The target is a Limosilactobacillus oxidoreductase of the short-chain dehydrogenase/reductase (SDR) family, and the sequence used may represent a single domain of it. Its binding site combines helical surface with an adjoining strand and loops. The binder was a 65-residue miniprotein. Every structure and outcome described here was computed, and none was measured.

Target sequence: MQHRLHQFRGGLTGVINQADYYASKSGIIGLTRALALEFAKQGVRVNAIAPGMIMTDMLRGVNQDELNALAATIPEDFIGDVKDIAGALGYILTAGYLTGQVISPNGGFVLS

Starting binder sequence: MTNEEMAERLRKALDLPVQVIDGEKGRAKVYLIRPKLLSEEERRALREIIAEARKEQPVTLNLII

In silico complex, binder last:
């Protein structure tokens, strides 16, 4: 996989092609909202997390020049960490007035 | 039902990856991972499984895009 990074961008993330990413995200945002409304009176909150680029074991196999290029596309100028996702999950779990919403820890990569 | 039983029922009904993890005060945190749009039948099954689980414990539903 690491020696086939071009295959990686096409087959593994879905975020390389912005149009495909936005179409998939828009559909799931709509689903999140619909489920939130359906479950609201049962006391079940429904939210979504849409992470940006996160440093995973798969990305750690990518050469540094490619990692630098990816980071440069992110307004905060770095690839996120799993702790950034965990923080968003912690907020969603405790935020009793939050339902039907999307939390996007992405360093500014996508502005919705 | 147990978290793993709930996860397996949801995996079968929705045909997508699901994890269910314990939260505080017995809460079940349900994660639908890279979900797809759901058919009417799939949404009905989701409602039924969550409603059943809700009888035993608080539940949150979370979509991981």
């Amino acid at each position: 996989m690491q020696h086939r990074l071009h295959q990686f961008r096409g087959g593994l993330t879905g975020v390389i092609n912005q149009a495909d990413y936005y179409a998939s995200k828009s559909g799931i945002i709509g689903l999140t909202r619909a489920l939130a409304l359906e479950f609201a009176k049962q006391g079940v909150r429904v939210n979504a997390i849409a992470p940006g680029m996160i440093m995973t074991d798969m990305l750690r196999g990518v050469n540094q020049d490619e990692l630098n290029a990816l980071a440069a596309t992110i307004p905060e100028d770095f690839i996120g960490d799993v702790k950034d996702i965990a923080g968003a999950l912690g907020y969603i779990l405790t935020a009793g007035y939050l339902t039907g919403q999307v939390i996007s820890p992405n360093g500014g990569f996508v502005l919705s | 039902m147990t978290n793993e039983e709930m996860a397996e029922r949801l995996r079968k009904a929705l045909d997508l990856p699901v994890q269910v993890i314990d939260g505080e005060k017995g809460r079940a945190k349900v994660y639908l991972i890279r979900p797809k749009l759901l058919s009417e039948e799939e949404r009905r099954a989701l409602r039924e499984i969550i409603a059943e689980a809700r009888k035993e414990q608080p539940v949150t539903l979370n979509l991981i895009i």

In the starting model, the binder's third strand paired with the target backbone from Arg45 to Ile49. Its second helix lay against target Leu35, Glu38 and Phe39, the preceding loop met Gly27, Ile28 and Leu31, and its second strand reached Leu89 and Leu93. Each step was built on, and compared with, the best design so far, called the reference. Substitutions always refer to the binder.

Step 1 combined P35I and L38Q, and the variant ranked far worse. In the binder's loop, Pro35 had rested on target Ile28 and Leu38 on target Leu31. The variant could not be placed reliably on the target, so its contacts were unknown. A polar amide is a poor substitute for leucine against a hydrophobic surface, and removing proline can loosen a loop, but the two effects could not be separated. The starting design remained the reference.

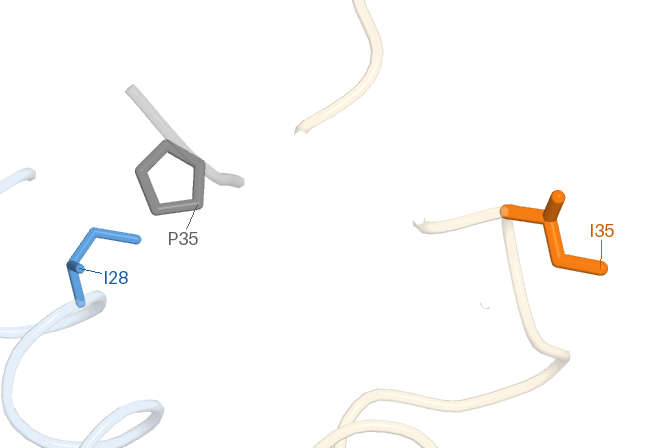
P35I beside target Ile28, with the variant overlaid on the reference pose; in the close-ups the old side chain is gray, the new one orange and the target's residues blue. These views use one predicted model apiece and draw its polar contacts as dashes; some don't hold up in repeat predictions, and the text doesn't count them.

Step 2 introduced Y31F and I50V, which together ranked better. On the binder's second strand, Tyr31 had packed against target Leu89, whereas Phe31 reached both Leu89 and Leu93. In the second helix, the shorter Val50 kept the contact with target Phe39 but gave up the one with Val44. Removing a hydroxyl beside two leucines plausibly suited that nonpolar patch, although neither substitution was tested alone. Both were carried forward.

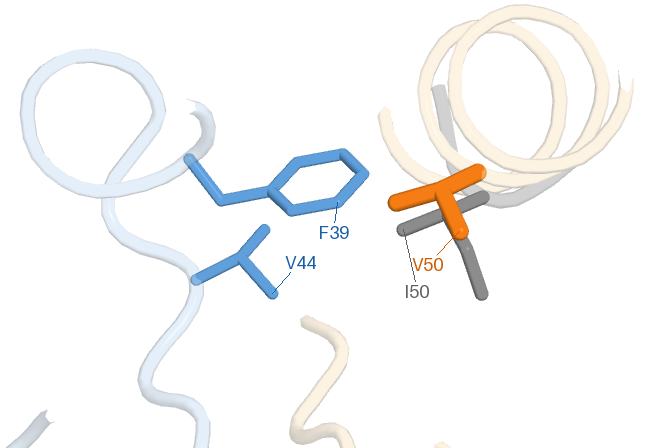
I50V with target Phe39 and Val44.

In step 3, N62E scored below the reference. Asn62, on the binder's third strand, had only grazed target Asn47, Ile92 and Leu93. The longer glutamate packed against Ile92, while binder Phe31 lost its contact with Leu93 and binder Leu61 lost its contact with Phe39. A charge beside hydrophobic side chains may have been costly and disturbed the nearby packing. Asn62 was retained.

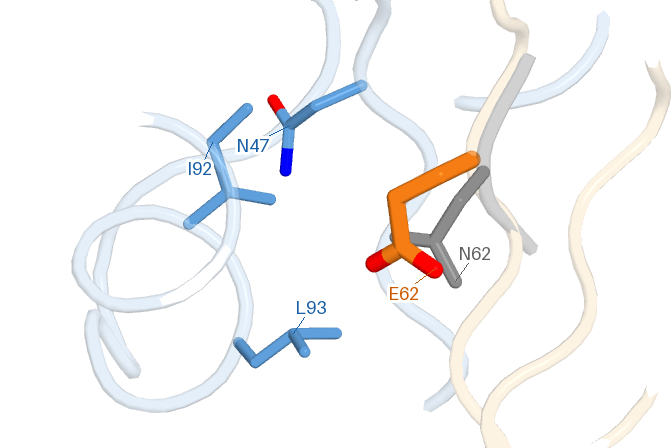
N62E among target Asn47, Ile92 and Leu93.

The predicted effect of Q19E and R27Y, in step 4, was positive. These positions, on the binder's first and second strands, made no persistent contact with the target before or after, so the contacts did not explain the gain. The pair made the binder more negative and might have acted through charge or through its own fold. This variant became the reference.

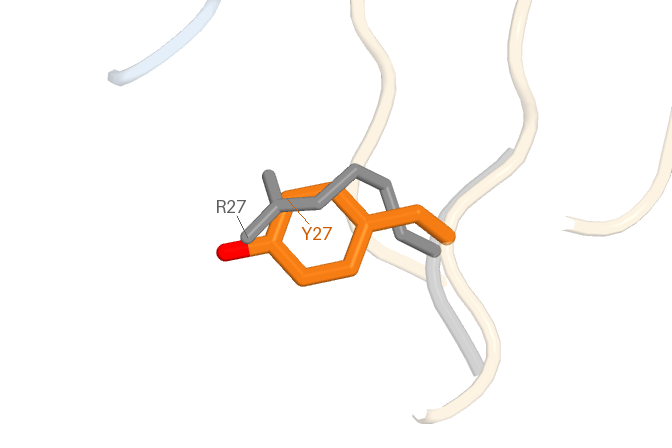
R27Y, with no target residue close enough to be drawn.

With R34K and L61I in step 5, the ranking was essentially unchanged. Binder loop position 34 had no lasting target contact as either arginine or lysine. On the third strand, Ile61 reproduced the packing of Leu61 against target Phe39, Val44 and Val46, along with its backbone hydrogen bonds to Arg45 and Asn47. The patch apparently accepted either branching of a similarly sized hydrocarbon. Neither substitution was adopted.

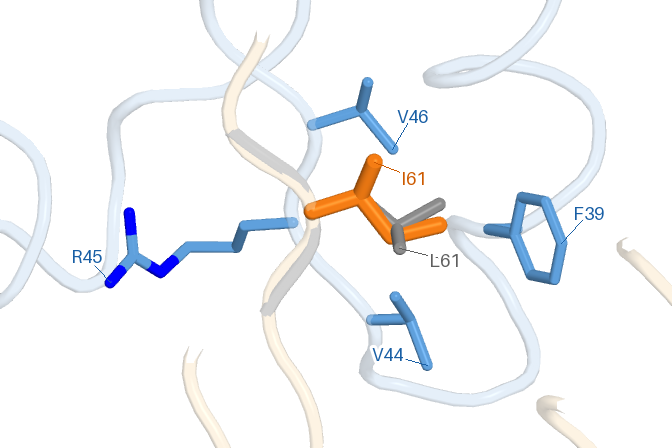
L61I with target Phe39, Val44, Arg45 and Val46.

Step 6 changed the same positions with R34S and L61Q, and the result ranked far lower. No dependable model of the complex emerged. Glutamine could in principle make the same backbone hydrogen bonds as leucine, but it would bring a polar group to target Phe39, Val44 and Val46. That made L61Q the likelier cause, though an effect of serine on the loop could not be excluded. The reference stood.

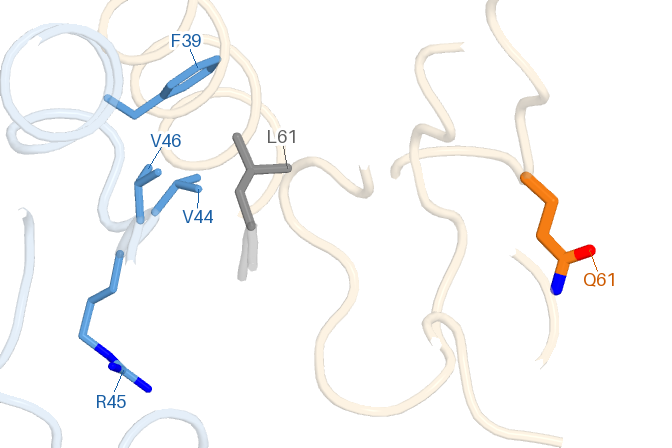
L61Q overlaid on the reference pose, near target Phe39, Val44, Arg45 and Val46.

R47Q, in step 7, scored about level with the reference. Arg47, in the binder's second helix, had formed a salt bridge with target Glu38 and packed against both Glu38 and Phe39. Glutamine kept only the Phe39 contact. The salt bridge thus appeared dispensable, perhaps because binder Arg43 also paired with Glu38 in the reference. With no gain to keep, Arg47 stayed.

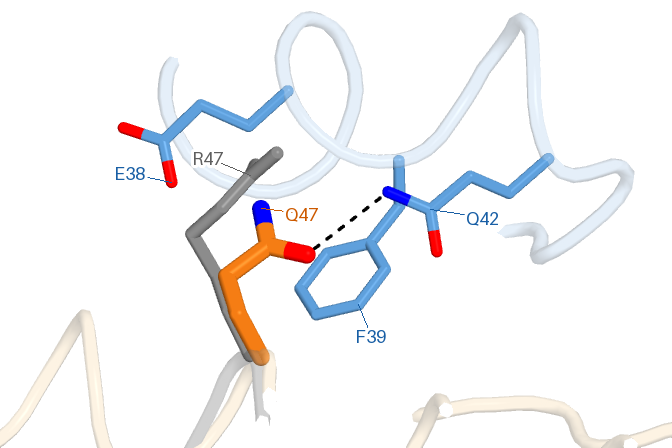
R47Q beside target Glu38, Phe39 and Gln42.

Step 8 paired P35L with L37F and ranked far worse. Binder Pro35 and Leu37 had sat against target Ile28 and Gly27, respectively, and the variant's position on the target was too uncertain to interpret. Glycine lets a neighbor approach the helix backbone closely, so a rigid aromatic ring might have fitted poorly where leucine had lain. Losing the proline could also have altered the loop. Both substitutions were discarded.

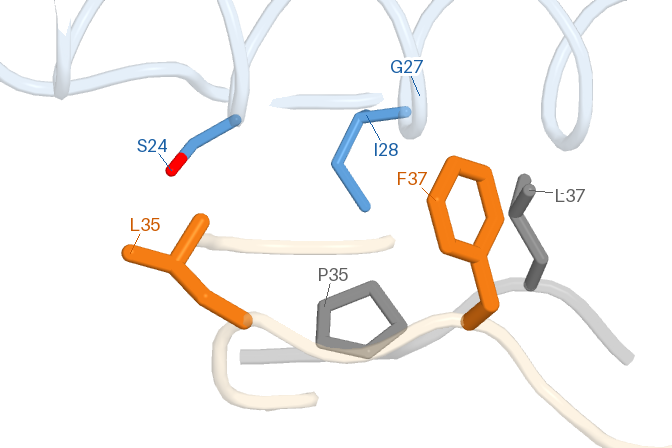
L37F and P35L near target Ser24, Gly27 and Ile28.

In step 9, L37F and V50P scored far below the reference. Binder Leu37 had covered target Gly27 and Val50 had touched Phe39, but the variant yielded no trustworthy binding geometry. Proline lacks the amide hydrogen needed within a helix and could have distorted the binder's second helix. Because L37F again came with another disruptive candidate, its own cost remained unknown. The reference was kept.

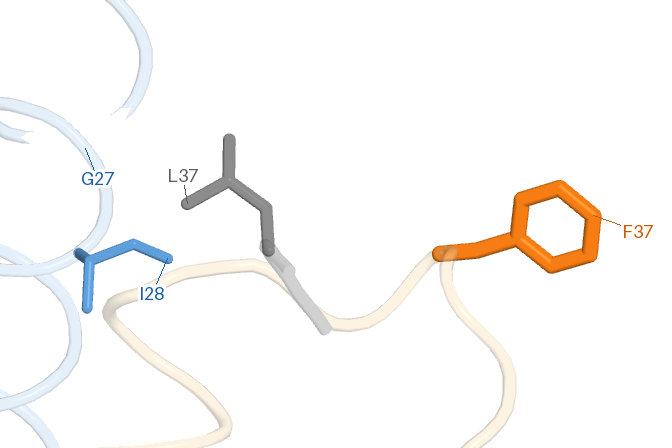
L37F overlaid on the reference pose, beside target Gly27 and Ile28.

The predicted effect of step 10, L46D with R54Y, was strongly negative. In the binder's second helix, Leu46 had packed against target Leu35 and Phe39, while Arg54 had lain against Gln42 and Val44 and hydrogen-bonded to the Gln42 backbone. The prediction did not settle on a credible complex. Aspartate would put a charge against a hydrophobic patch, and tyrosine might not reproduce arginine's hydrogen bond. Either could have been responsible, and neither was kept.

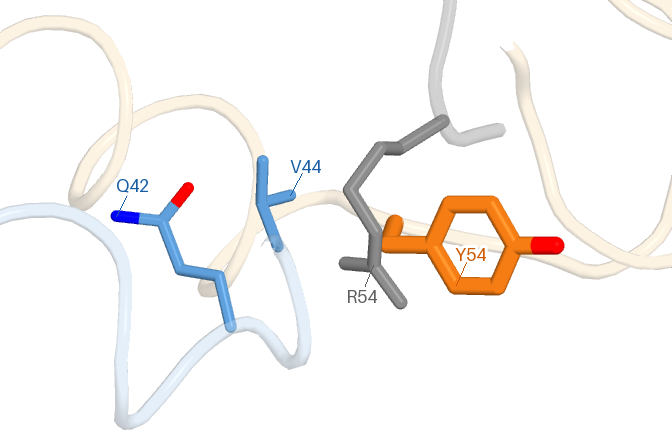
R54Y overlaid on the reference pose, with target Gln42 and Val44.

Step 11 brought together P35I and V59F, and the design ranked lower. Binder Ile35 touched target Leu31 as well as Ile28, and on the third strand Phe59 packed against Val44, which Val59 had only brushed. Binder Leu63 gained a contact with Val46 but lost one with Leu31. Binder Leu61 also parted from Val44, and the salt bridge from Arg43 to target Glu38 disappeared. The larger side chains seemed to displace existing contacts as they made new ones, and they were not adopted. Since P35I was compatible with a defined complex here, suspicion in step 1 shifted toward L38Q.

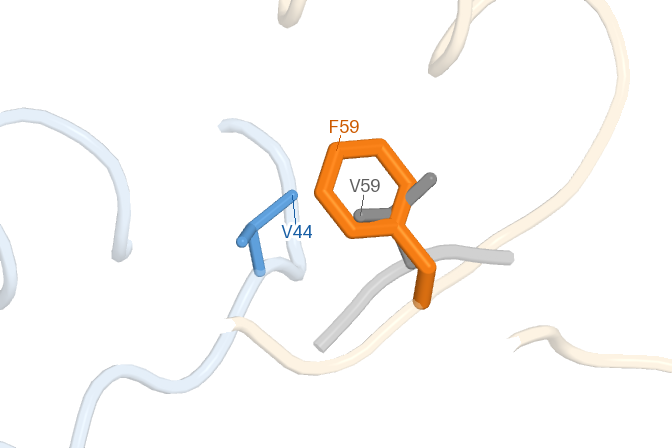
V59F beside target Val44.

F31W and L61D, in step 12, ranked far below the reference and were dropped. No reliable arrangement of the two chains was found. Tryptophan might have crowded target Leu89 and Leu93, where binder Phe31 had fitted, while aspartate would place a charge against Phe39, Val44 and Val46. Although not isolated, L61D fitted the pattern of steps 5 and 6, in which only the variant that stayed hydrophobic at position 61 held its rank.

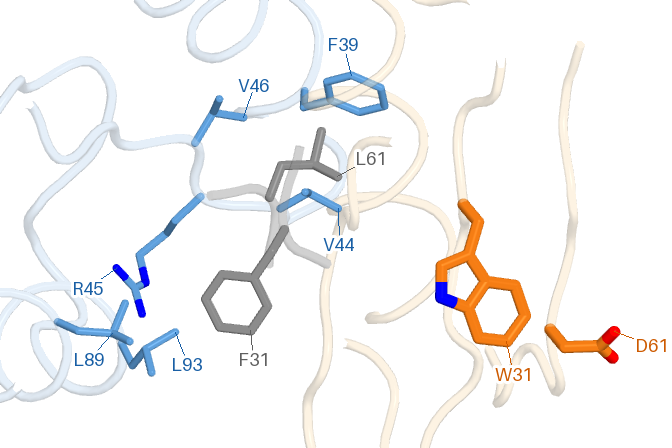
L61D and F31W overlaid on the reference pose, with target Phe39, Val44, Arg45, Val46, Leu89 and Leu93.

Step 13 made the substitution I65P, and the modelled interaction became much weaker. Ile65, at the binder's C-terminus, had packed against target Ile28, Ala48 and Ala50 and formed a backbone hydrogen bond with Ile49. Proline, which cannot donate such a bond, kept only the Ile28 contact. Binder Leu37 and Leu38 also lost their contacts with target Gly27 and Leu31. New packing by binder Pro35 on Leu31, and by Leu63 on Ile28 and Leu35, did not compensate. Ile65 appeared to anchor the end of the strand pairing, and it was retained.

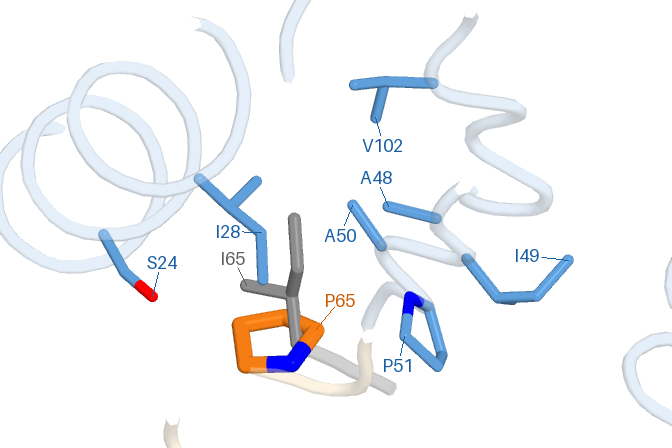
I65P with target residues including Ile28, Ala48, Ile49 and Ala50.

In step 14, E42N ranked worse. Neither side chain at this position in the binder's second helix made a stable target contact, leaving the loss unexplained by the interface. Asparagine favors helices less than glutamate does, so it may have destabilized a helix that carried several contacting residues. Glu42 remained.

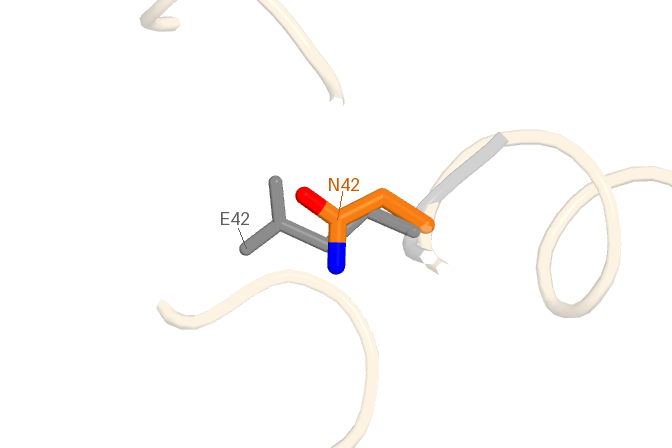
E42N, with no target residue near enough to be shown.

K29L, in step 15, scored above the reference. Position 29, on the binder's second strand, packed against target Leu93 both before and after. Lysine offers a hydrocarbon stem ending in a charge, whereas leucine is wholly nonpolar, so the gain probably reflected a better chemical match at an existing contact. The variant became the new reference.

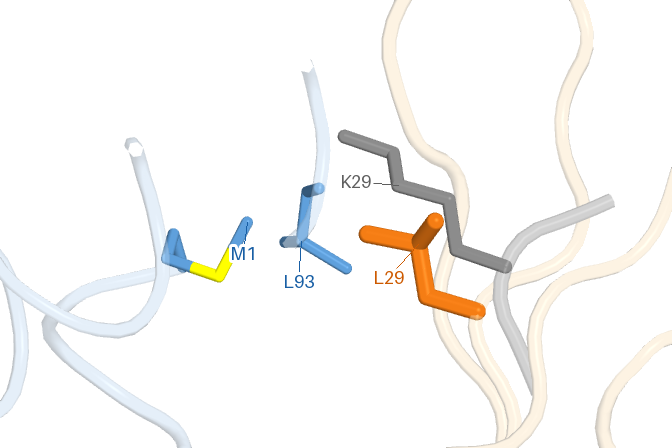
K29L with target Met1 and Leu93.

Step 16 introduced V20D, which ranked far lower. Val20, on the binder's first strand, had made no consistent target contact, yet the variant could not be positioned with confidence. Interface contacts offered no explanation. Valine suits strands and aspartate generally does not, so damage to the binder's own sheet or core was a reasonable inference. Val20 was kept.

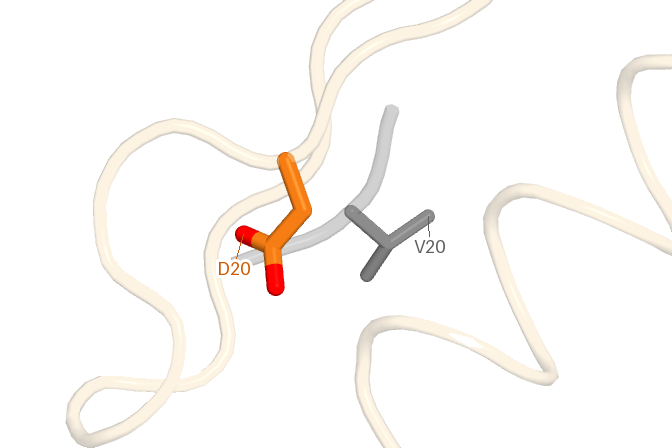
V20D, with no target residue within drawing distance.

The best design overall was that of step 15, carrying Q19E, R27Y, K29L, Y31F and I50V. It ranked far better than the start, and its interface was predicted with confidence. In this model binder Leu29 met target Leu93, while Phe31 packed only against Leu89.

Final binder sequence: MTNEEMAERLRKALDLPVEVIDGEKGYALVFLIRPKLLSEEERRALREIVAEARKEQPVTLNLII

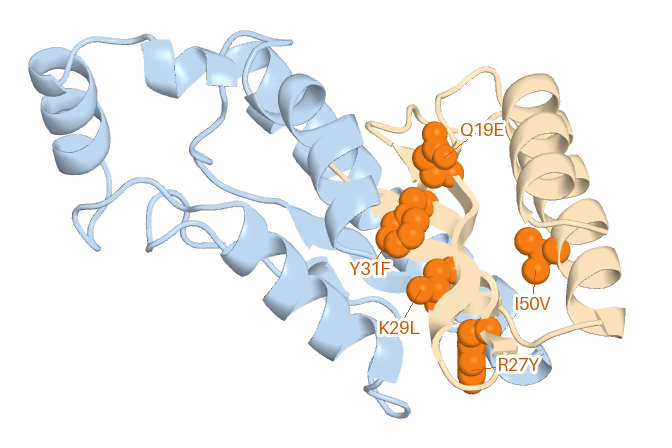
The whole final complex, with the target in pale blue, the binder in pale orange and the side chains that differ from the start as orange spheres.

For this target, the predictions favored a binder strand paired with the backbone of Arg45, Asn47 and Ile49 and surrounded by closely fitted hydrophobic packing. That strand was best served by leucine or isoleucine at position 61, leucine at 63 and isoleucine at 65. Nonpolar Leu29 and Phe31 suited target Leu93 and Leu89. The best design also retained Pro35, Leu37 and Leu38 against the target's Gly27 to Leu31 stretch, and Leu46 and Val50 against Phe39, though these were examined only in paired substitutions. Arginines met target Glu38 and Gln42 at the polar edge, where the Arg47 salt bridge was optional. The predictions argued against polar or charged groups on the hydrophobic patches, extra bulk at fitted contacts, proline in the contacting helix or at the strand's end, and substitutions likely to weaken the binder's fold, even away from the interface.